Scientist: The target is an XRE family transcriptional regulator from Opitutaceae, from a family known for helix-turn-helix DNA binding. The site poses an awkward problem: an exposed tryptophan and a few small greasy residues sit among arginines and acids, so a binder has to cover the greasy part without burying a charge unpaired. What does an antibody Fv need here? The sequences first.

Target: MPIKKADLRREKICQEVIRLLQEEREQRALSMSEVAWRAGLSQQMVSYVERGLRMPTLDTLLRMADALEINLRKIIRKAEAAADQISVNETTNDS

Starting Fv, heavy chain (HC) then light chain (LC): VH: EVKLLESGPGLVQPSQTLSLTCTVSGFSHTSPSSSWVRQPPGKGLEWIAAIFGQVQEKYNSALKSRLSINRDTSKSQVFLKMNSLQTEDTAIYFCTRENVKLRQEYWGPGTMVTVSS VL: DIQMTQSPPSLSASLGDKVTITCQASQDIGGSLAWYQQKPGKAPRQLIRYASMLALGTPSRFSGSGSGRDFSFSISNVASEDIASYYCLQFSEEPTFGAGTKLEIK

Backbone model:
């Protein structure tokens, strides 16, 4: 089934947001269990999101960002920049 | 330098509502986590409540129905309310603050609350 | 609730001794355990976070170890300023303290 370029970009942004949140958790030496408890989520939900087994809702992302004491807006901005750089590199073969 | 100072009523009667304020100085740019811990005289420590990020409030499950934690970030203050006080609520009440990224934890000196009829 | 069984409840040591305090969790908490020192009349101070990470300003003679359910805290070369009560705290979910260990110097 073909994937449109816009769909691929949005998927890459979502994956990068999750990766960046995981990186922030690890830098703070916080367990998935502690983040889950702080965020009002189950440990299984945090684990599934980080492992790519569950696409988080915006509410889930906001809860995780609050637990980490980070600004989700800045994370999304970084993720967009990363996805746009990757998309540019992948989309041209004759420029 | 981060400093915390609790203030409260000192002596209260059973069934009344406790209102505690923690004032934080030394400035923080983020919405750091804040917690309340109490210690009855001659006894150990008991965690009571915490607030994380913007609105994530957590309460000791045994006390939850009587507790409310709030903050006013413009005044760098954290508040604890506890309804229906009992003599068993007599304790020193500490506020704490964590900078999770820097792995630093700060405690106030505590305020004594005596619940006596 | 996760219960923390801390032992011993009190401990008497000579200057220069090595002492060890233990905490056992009622269920697996990974490494989500901290150790606190409380000197008489003072607020608690975090010495160790995440089982073995020294907090800022903690002397290197303090150490912690363990994971899962069994945790140890040690003071090597005990000094007179180490007279205090020591508490473990689990924070994998709703935080709970151990009952504490009072350290005295002979």
């Amino acid at each position: 089934m073909p994937i449109k370029k816009a769909d691929l970009r949005r998927e890459k942004i979502c994956q990068e947001v999750i990766r960046l949140l995981q990186e922030e958790r690890e830098q703070r030496a916080l367990s998935m269990s502690e983040v889950a408890w702080r965020a009002g989520l189950s440990q299984q939900m945090v684990s599934y999101v980080e492992r790519g087994l569950r696409m988080p809702t915006l509410d889930t992302l906001l809860r995780m960002a609050d637990a980490l004491e980070i600004n989700l807006r800045k994370i999304i901005r970084k993720a967009e920049a990363a996805a746009d750089q990757i998309s540019v590199n992948e989309t041209t073969n004759d420029s | 330098e981060v400093k915390l100072l609790e203030s409260g009523p000192g002596l209260v009667q059973p069934s009344q509502t406790l209102s505690l304020t923690c004032t934080v100085s030394g400035f923080s740019h983020t919405s750091p986590s804040s917690s309340w811990v109490r210690q009855p005289p001659g006894k150990g420590l008991e965690w009571i409540a915490a607030i994380f990020g913007q609105v994530q409030e957590k309460y000791n499950s045994a006390l939850k129905s009587r507790l409310s934690i709030n903050r006013d970030t413009s005044k760098s203050q954290v508040f604890l309310k506890m309804n229906s006080l009992q003599t068993e609520d007599t304790a020193i009440y500490f506020c704490t603050r964590e900078n999770v990224k820097l792995r630093q934890e700060y405690w106030g000196p505590g305020t004594m609350v005596t619940v006596s009829s | 609730d996760i219960q923390m069984t801390q032992s011993p409840p009190s401990l008497s040591a000579s200057l220069g001794d090595k002492v060890t305090i233990t905490c056992q969790a009622s269920q697996d908490i990974g490494g989500s355990l901290a150790w606190y020192q409380q000197k008489p009349g003072k607020a608690p101070r975090q010495l160790i976070r995440y089982a073995s990470m020294l907090a800022l300003g903690t002397p290197s003679r303090f150490s912690g170890s363990g994971s899962g359910r069994d945790f140890s805290f040690s003071i090597s070369n005990v000094a007179s300023e180490d007279i205090a009560s020591y508490y473990c705290l689990q924070f994998s979910e709703e935080p709970t303290f151990g009952a504490g260990t009072k350290l005295e110097i002979k």

Colleague: Numbering runs sequentially along each chain. Structures and binding outcomes alike are computed, not measured: each call is read from how the interface looks in a predicted structure.

At the start, HC Phe52 and Lys58 cover target Trp37 and Arg38, HC Ser33 hydrogen-bonds target Glu69, and HC Val100 packs against target Arg28, Leu30 and Glu69. The light chain's third loop leans on target Glu34 and Trp37.

Scientist: Round one changes two CDR-H2 positions, HC Gly53 to His and HC Gln56 to Ile. What do the old residues do?

Colleague: Gly53 makes only marginal contact with target Asp66, and Gln56 packs on target Ala39. The double mutant is expected to enhance affinity, so both mutations enter the working design. His53 now packs on Asp66, Glu69 and Ile70, while Ile56 reaches Arg38, Asp66 and Ala67. Ser33 loses one of its hydrogen bonds to Glu69, and HC Glu98 loses its salt bridge with Arg38. The likely gain is coverage from bulkier or greasier side chains, though the pair can't be separated.

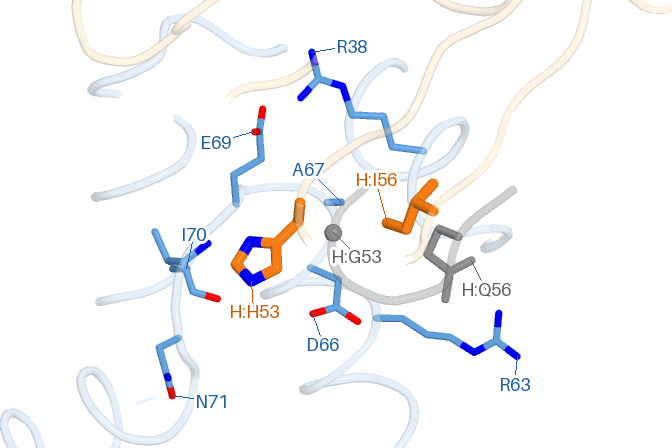
HC Gln56 to Ile and HC Gly53 to His near target Arg38, Asp66, Ala67, Glu69 and Ile70, with old side chains gray, new ones orange and target residues blue. Throughout, dashed lines are the polar contacts of just the one model drawn; the text counts only contacts that most of the models share.

Scientist: Next, HC Ser33 to Leu in CDR-H1, with HC Lys101 to Asp in CDR-H3?

Colleague: In the working design, Ser33 holds Glu69 through a backbone hydrogen bond. Lys101 packs on target Arg28 despite their matching charges. This pair is predicted to diminish binding severely, and the working design stands. The model no longer settles on a trustworthy placement, so there are no new contacts to interpret. Leu33 is bulkier and can't offer serine's hydroxyl, which may matter, but the round doesn't say which mutation does the damage.

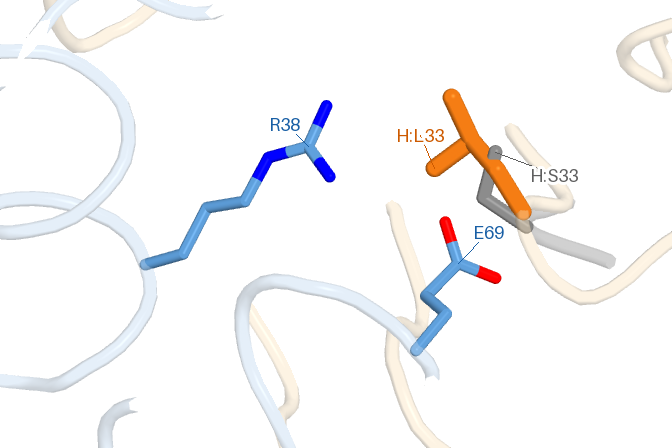
HC Ser33 to Leu near target Arg38 and Glu69, with the variant laid onto the earlier design's pose.

Scientist: Then HC His53 to Ser, together with LC Tyr50 to Phe in CDR-L2. What is at stake?

Colleague: His53 has its packing on Asp66, Glu69 and Ile70. Tyr50's side chain hydrogen-bonds the backbone of Arg28, and its ring packs on target Ala29. Predicted binding is essentially unchanged, so neither mutation is kept. Ser53 swaps the packing for a backbone hydrogen bond to Glu69; Phe50, without the hydroxyl, just grazes Ala29. Perhaps the new bond offsets what is lost.

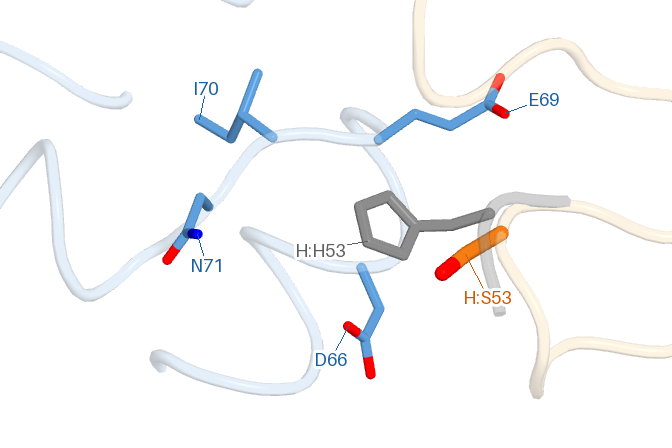
HC His53 to Ser near target Asp66, Glu69 and Ile70.

Scientist: What about HC Val100 to Asp in CDR-H3, alongside LC Tyr50 to Leu?

Colleague: Val100 now packs on Arg28 alone, and Tyr50 has the contacts just described. The pair is predicted to bind about as tightly as before; the working design stays put. Asp100 forms a salt bridge with Arg28 but sits near Glu69, a like charge. Leu50 keeps the Ala29 packing without the hydrogen bond, and Lys101 lets go of Arg28. Attraction and repulsion plausibly cancel.

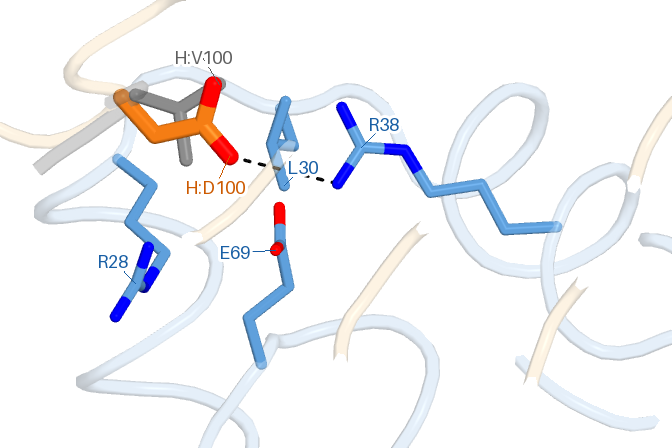
HC Val100 to Asp near target Arg28, Leu30, Arg38 and Glu69.

Scientist: Same heavy-chain position, different chemistry: HC Val100 to Leu, with LC Phe91 to Thr in CDR-L3?

Colleague: Val100 still touches only Arg28, and Phe91 packs on Glu34, an odd partner for a greasy ring. This is a far better predicted binder, and both mutations carry forward. Leu100 spreads over Arg28, Leu30, Arg38 and Glu69, while Thr91 hydrogen-bonds Glu34. LC Met53 also gains Ala29, though Lys101 leaves Arg28. A longer greasy side chain and a polar partner for an acid both make sense, but their shares are unknown.

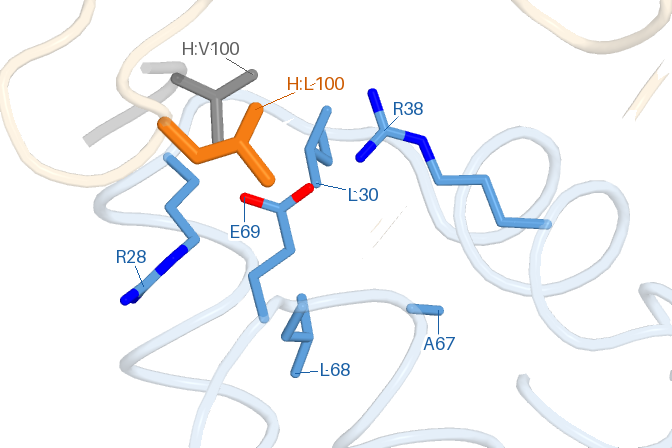
HC Val100 to Leu near target Arg28, Leu30, Arg38 and Glu69.

Scientist: Now HC Pro32 to Gly in CDR-H1, plus HC Lys101 to Ala?

Colleague: Pro32 only brushes Glu69. Lys101 has swung toward target Lys74, another like charge. Affinity is expected to hold level, and the mutations are set aside. Gly32 still brushes Glu69 and Ala101 comes lightly near Arg28. Elsewhere His53 drops a backbone hydrogen bond to Glu69, and Glu98 moves up against that same acid. Little seems to depend on the lysine, which has no favorable partner to lose.

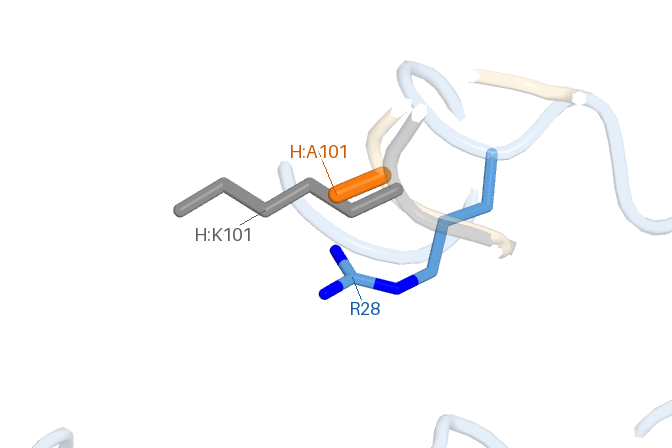
HC Lys101 to Ala near target Arg28.

Scientist: The next round trims two greasy residues, HC Phe52 to Leu in CDR-H2 and HC Leu100 to Val. What are they holding?

Colleague: Phe52 packs on Trp37 and Arg38; Leu100 has its wide footprint from Arg28 to Glu69. Together the changes are expected to hurt affinity, so the working design is kept. Leu52 holds Arg38 but misses Trp37, and Val100 misses Arg38. Losing an aromatic ring beside a tryptophan is a reasonable suspect, though the smaller Val100 may contribute.

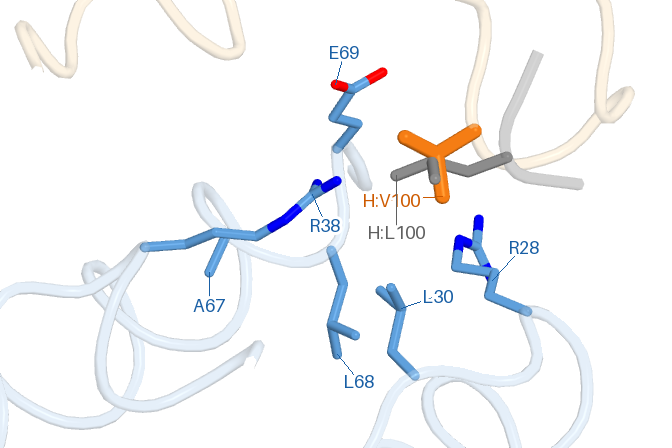
HC Leu100 to Val near target Arg28, Leu30, Arg38 and Glu69.

Scientist: Phe52 again, this time HC Phe52 to Gln, with LC Ser32 to Asn in CDR-L1?

Colleague: Phe52 covers Trp37 and Arg38 as before, and LC Ser32 hydrogen-bonds target Ser31. The result is predicted to bind much more weakly, and nothing is carried over. Gln52 touches Arg38 but not Trp37, while Asn32 keeps its bond to Ser31. Ile56 also loses Arg38 and Asp66. Since the light-chain contact survives, the likelier culprit is a polar side chain replacing the aromatic one, but this is inference.

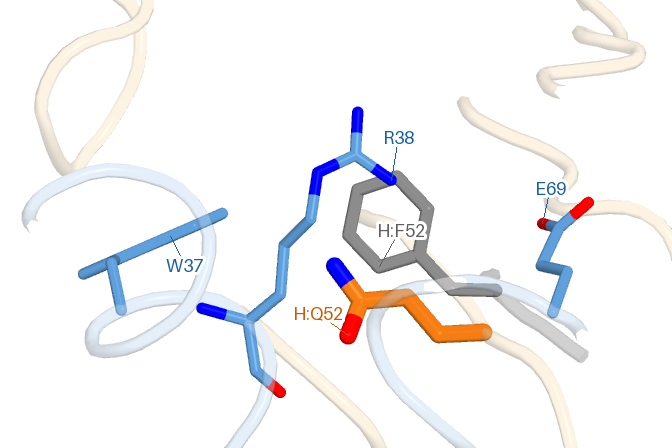
HC Phe52 to Gln near target Trp37, Arg38 and Glu69.

Scientist: Back to CDR-H1: HC Ser31 to Ala and HC Ser33 to Arg?

Colleague: Ser31 barely meets Glu69, whereas Ser33 has the backbone hydrogen bond to it. This is a poorer predicted binder, and the working design remains. Ala31 loses its slight contact. Arg33 keeps the backbone bond but brings its positive charge near Arg38, and His53 and Ile56 give up some of their contacts. Like-charge repulsion is the simplest explanation.

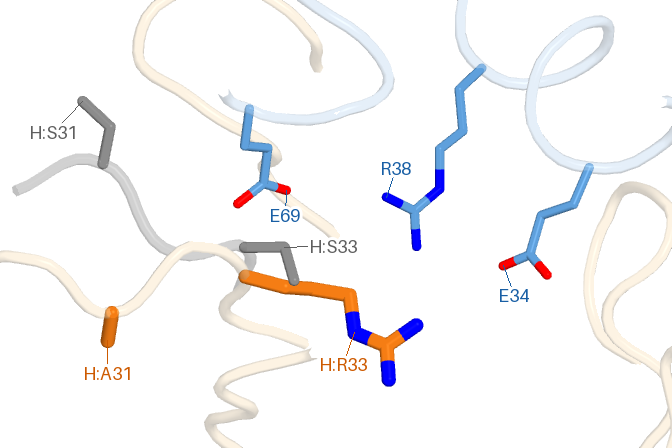
HC Ser33 to Arg and HC Ser31 to Ala near target Glu34, Arg38 and Glu69.

Scientist: On the light chain, LC Arg49 to Val in the framework and LC Glu93 to Asp in CDR-L3?

Colleague: Arg49 hardly reaches Arg28, and Glu93 packs on Trp37. The forecast doesn't move, and the old residues stay. Val49 touches nothing steadily, and the shorter Asp93 only skims Trp37. His53 trades its backbone bond to Glu69 for a hydrogen bond to Asp66. Neither original side chain appears to carry much.

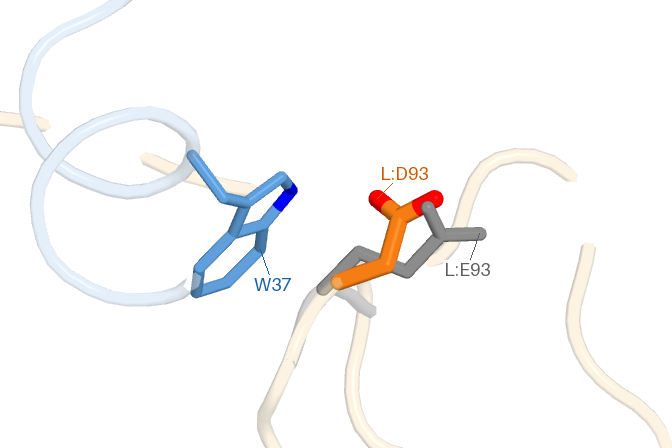
LC Glu93 to Asp near target Trp37.

Scientist: HC Lys101 to Asp returns, now with LC Glu94 to Gln in CDR-L3. Does the aspartate fare differently?

Colleague: Lys101 again starts near Lys74, and Glu94 packs on Trp37. No real change in binding is predicted, so the working design holds. Asp101 forms a salt bridge with Arg28 but lies near target Glu24, a like charge; Gln94 still packs on Trp37. Gains and losses may balance. Asp101 is tolerated here, which shifts suspicion for the earlier collapse toward Leu33, although the backgrounds differ.

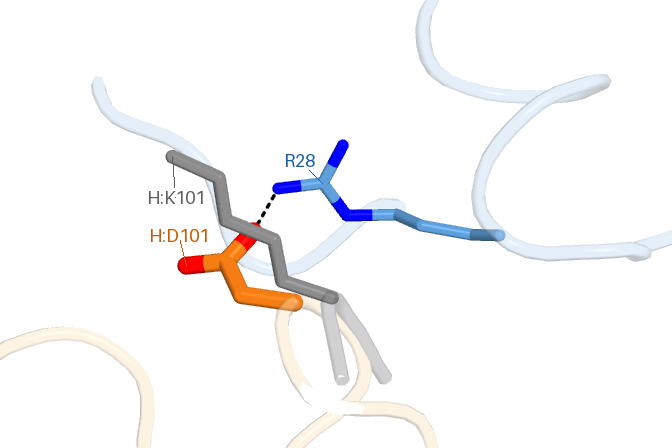
HC Lys101 to Asp near target Arg28.

Scientist: HC Lys58 to Gln in CDR-H2, with LC Ser32 to Gly?

Colleague: Lys58's side chain hydrogen-bonds the backbone of Trp37 and packs on Trp37 and Arg38. LC Ser32 bonds Ser31. The double mutant is expected to reduce affinity and is dropped. Gln58 keeps the hydrogen bond and Trp37 but not Arg38, and Gly32, with no side chain, loses Ser31. Either loss could explain the drop.

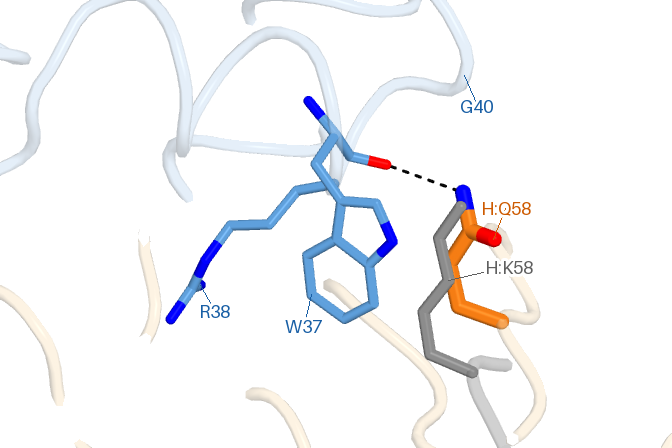
HC Lys58 to Gln near target Trp37 and Arg38.

Scientist: Two neighbors in CDR-L3 change next, LC Glu93 to Pro and LC Glu94 to Ser?

Colleague: Both glutamates pack on Trp37. Binding is predicted to stay where it is, and the pair isn't adopted. Pro93 still packs on Trp37, while Ser94 merely grazes it. HC Arg103 picks up a hydrogen bond to the backbone of target Gln27, but His53 loses its hold on Glu69. Neither negative charge has a positive partner here, so losing both may cost little.

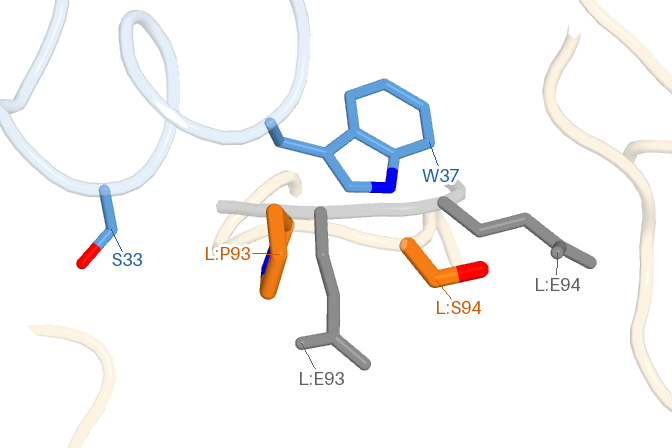
LC Glu93 to Pro and LC Glu94 to Ser near target Ser33 and Trp37.

Scientist: HC Leu100 to Asn, with LC Glu94 to Asp?

Colleague: Leu100 still spans Arg28, Leu30, Arg38 and Glu69, and Glu94 packs on Trp37. The pair is predicted to bind more weakly, so Leu100 and Glu94 remain. Asn100 keeps only Arg28, whereas Asp94 gains a hydrogen bond to Trp37. The polar asparagine's smaller footprint is the likelier cost.

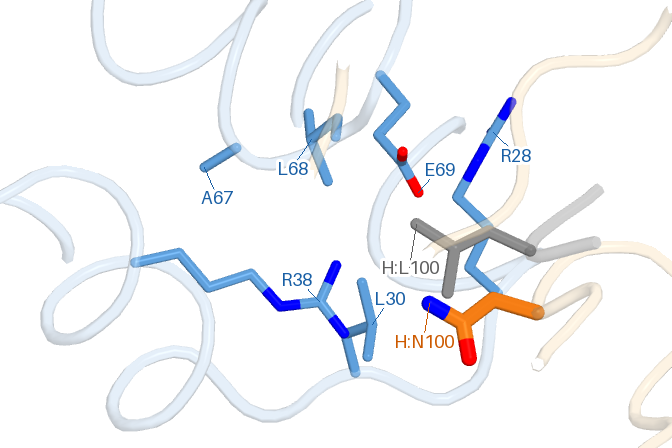
HC Leu100 to Asn near target Arg28, Leu30, Arg38 and Glu69.

Scientist: And HC Leu100 to Ser, with HC Arg103 to Tyr, also in CDR-H3?

Colleague: Leu100 has that same footprint, and Arg103 packs on Arg28. Predicted affinity stays flat, and the working design is untouched. Ser100 also shrinks back to Arg28, yet Tyr103 hydrogen-bonds the backbone of Gln27 and Lys101 returns to Arg28. Those contacts may compensate, but they don't fully explain why this pair escapes the penalty seen with asparagine.

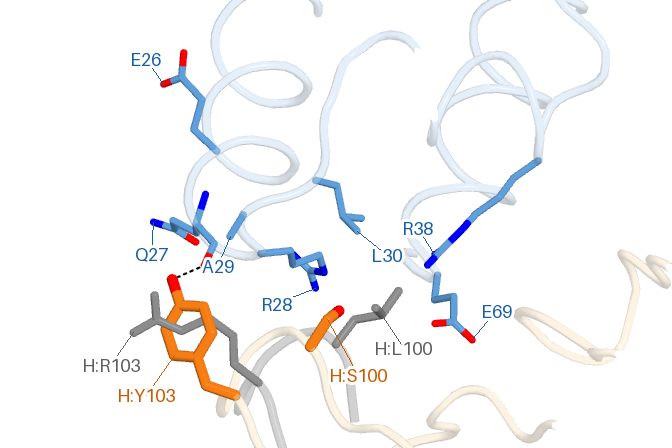
HC Leu100 to Ser and HC Arg103 to Tyr near target Gln27, Arg28, Leu30, Arg38 and Glu69.

Scientist: CDR-L3 once more: LC Glu93 to Tyr and LC Pro95 to Arg?

Colleague: Both old residues pack on Trp37. The computed outlook is level, and neither mutation is kept. Tyr93 only skims Trp37 and target Gln43. Arg95 forms a salt bridge with Glu34 but sits near Arg38, and Glu94 loses Trp37. A new attraction is plausibly offset by repulsion and lost packing.

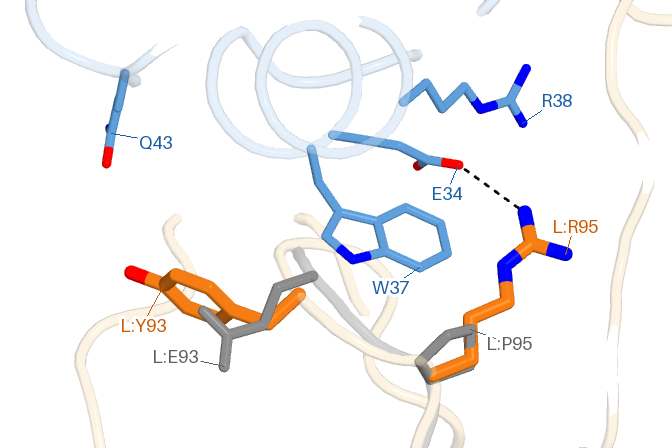
LC Pro95 to Arg and LC Glu93 to Tyr near target Glu34, Trp37, Arg38 and Gln43.

Scientist: LC Gly30 to Glu in CDR-L1, with LC Glu93 to Gly?

Colleague: Gly30 has no steady contact with the target, and Glu93 packs on Trp37. This is a better predicted binder, and both mutations join the working design. Glu30 hydrogen-bonds target Ser31 and Ser33 and packs on Ser31; Gly93 barely meets Trp37. The new polar contacts are the likely source, since position 93 has tolerated other changes, but no variant tests Glu30 alone.

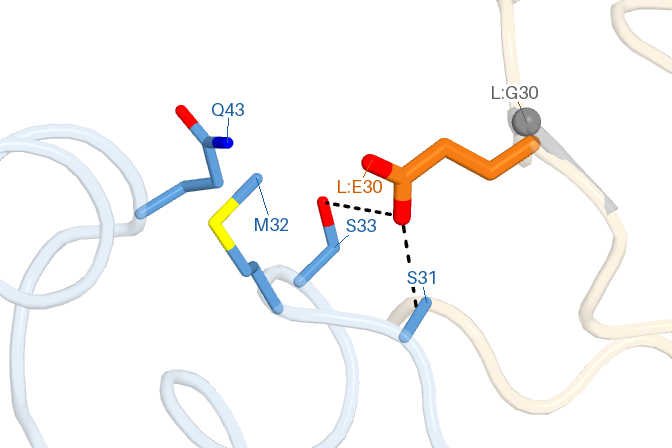
LC Gly30 to Glu near target Ser31, Met32, Ser33 and Gln43.

Scientist: Where does that leave the design?

Colleague: That is the last round, and this working design is the best overall, predicted to bind far more tightly than the start. It carries HC His53, Ile56 and Leu100, and LC Glu30, Thr91 and Gly93.

Final Fv, heavy chain then light chain: VH: EVKLLESGPGLVQPSQTLSLTCTVSGFSHTSPSSSWVRQPPGKGLEWIAAIFHQVIEKYNSALKSRLSINRDTSKSQVFLKMNSLQTEDTAIYFCTRENLKLRQEYWGPGTMVTVSS VL: DIQMTQSPPSLSASLGDKVTITCQASQDIEGSLAWYQQKPGKAPRQLIRYASMLALGTPSRFSGSGSGRDFSFSISNVASEDIASYYCLQTSGEPTFGAGTKLEIK

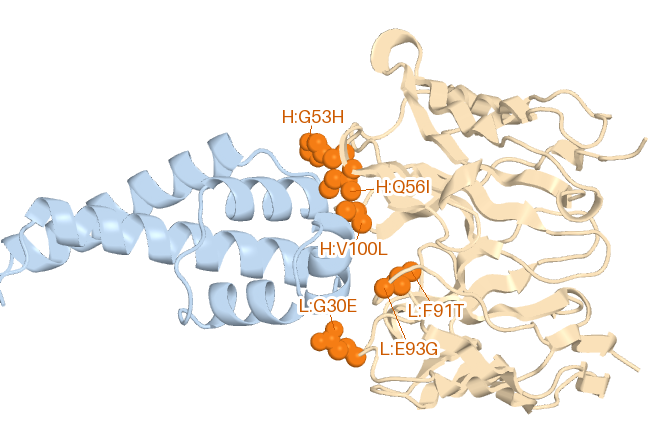
The whole final complex, target pale blue and binder pale orange, with the side chains that differ from the start as orange spheres.

Scientist: So what does this target want from a binder?

Colleague: The predictions favor an aromatic residue at HC 52, over Trp37 and Arg38; leucine and glutamine both fare worse there, each with a partner mutation. They favor keeping Lys at HC 58 and Ser at LC 32, though those two are weakened together. HC 33 suits a small serine beside Glu69: avoid leucine, and avoid arginine near Arg38.

At HC 100, leucine's broad greasy contact looks best. Valine and asparagine come with losses, but serine beside Tyr103 doesn't, so the rule isn't absolute. Ile56 helps cover the surface near Asp66, alongside a His53 that serine can apparently replace.

On the light chain, polar side chains suit the serines and Glu34: Glu30 and Thr91 both arrive with gains, though never alone. HC 101 and LC 93 look forgiving, so they are places to adjust other properties. Above all, avoid giving up contact with Trp37 at HC 52, and check every new charge for a like-charged neighbor. Whether any of these designs really binds remains unknown.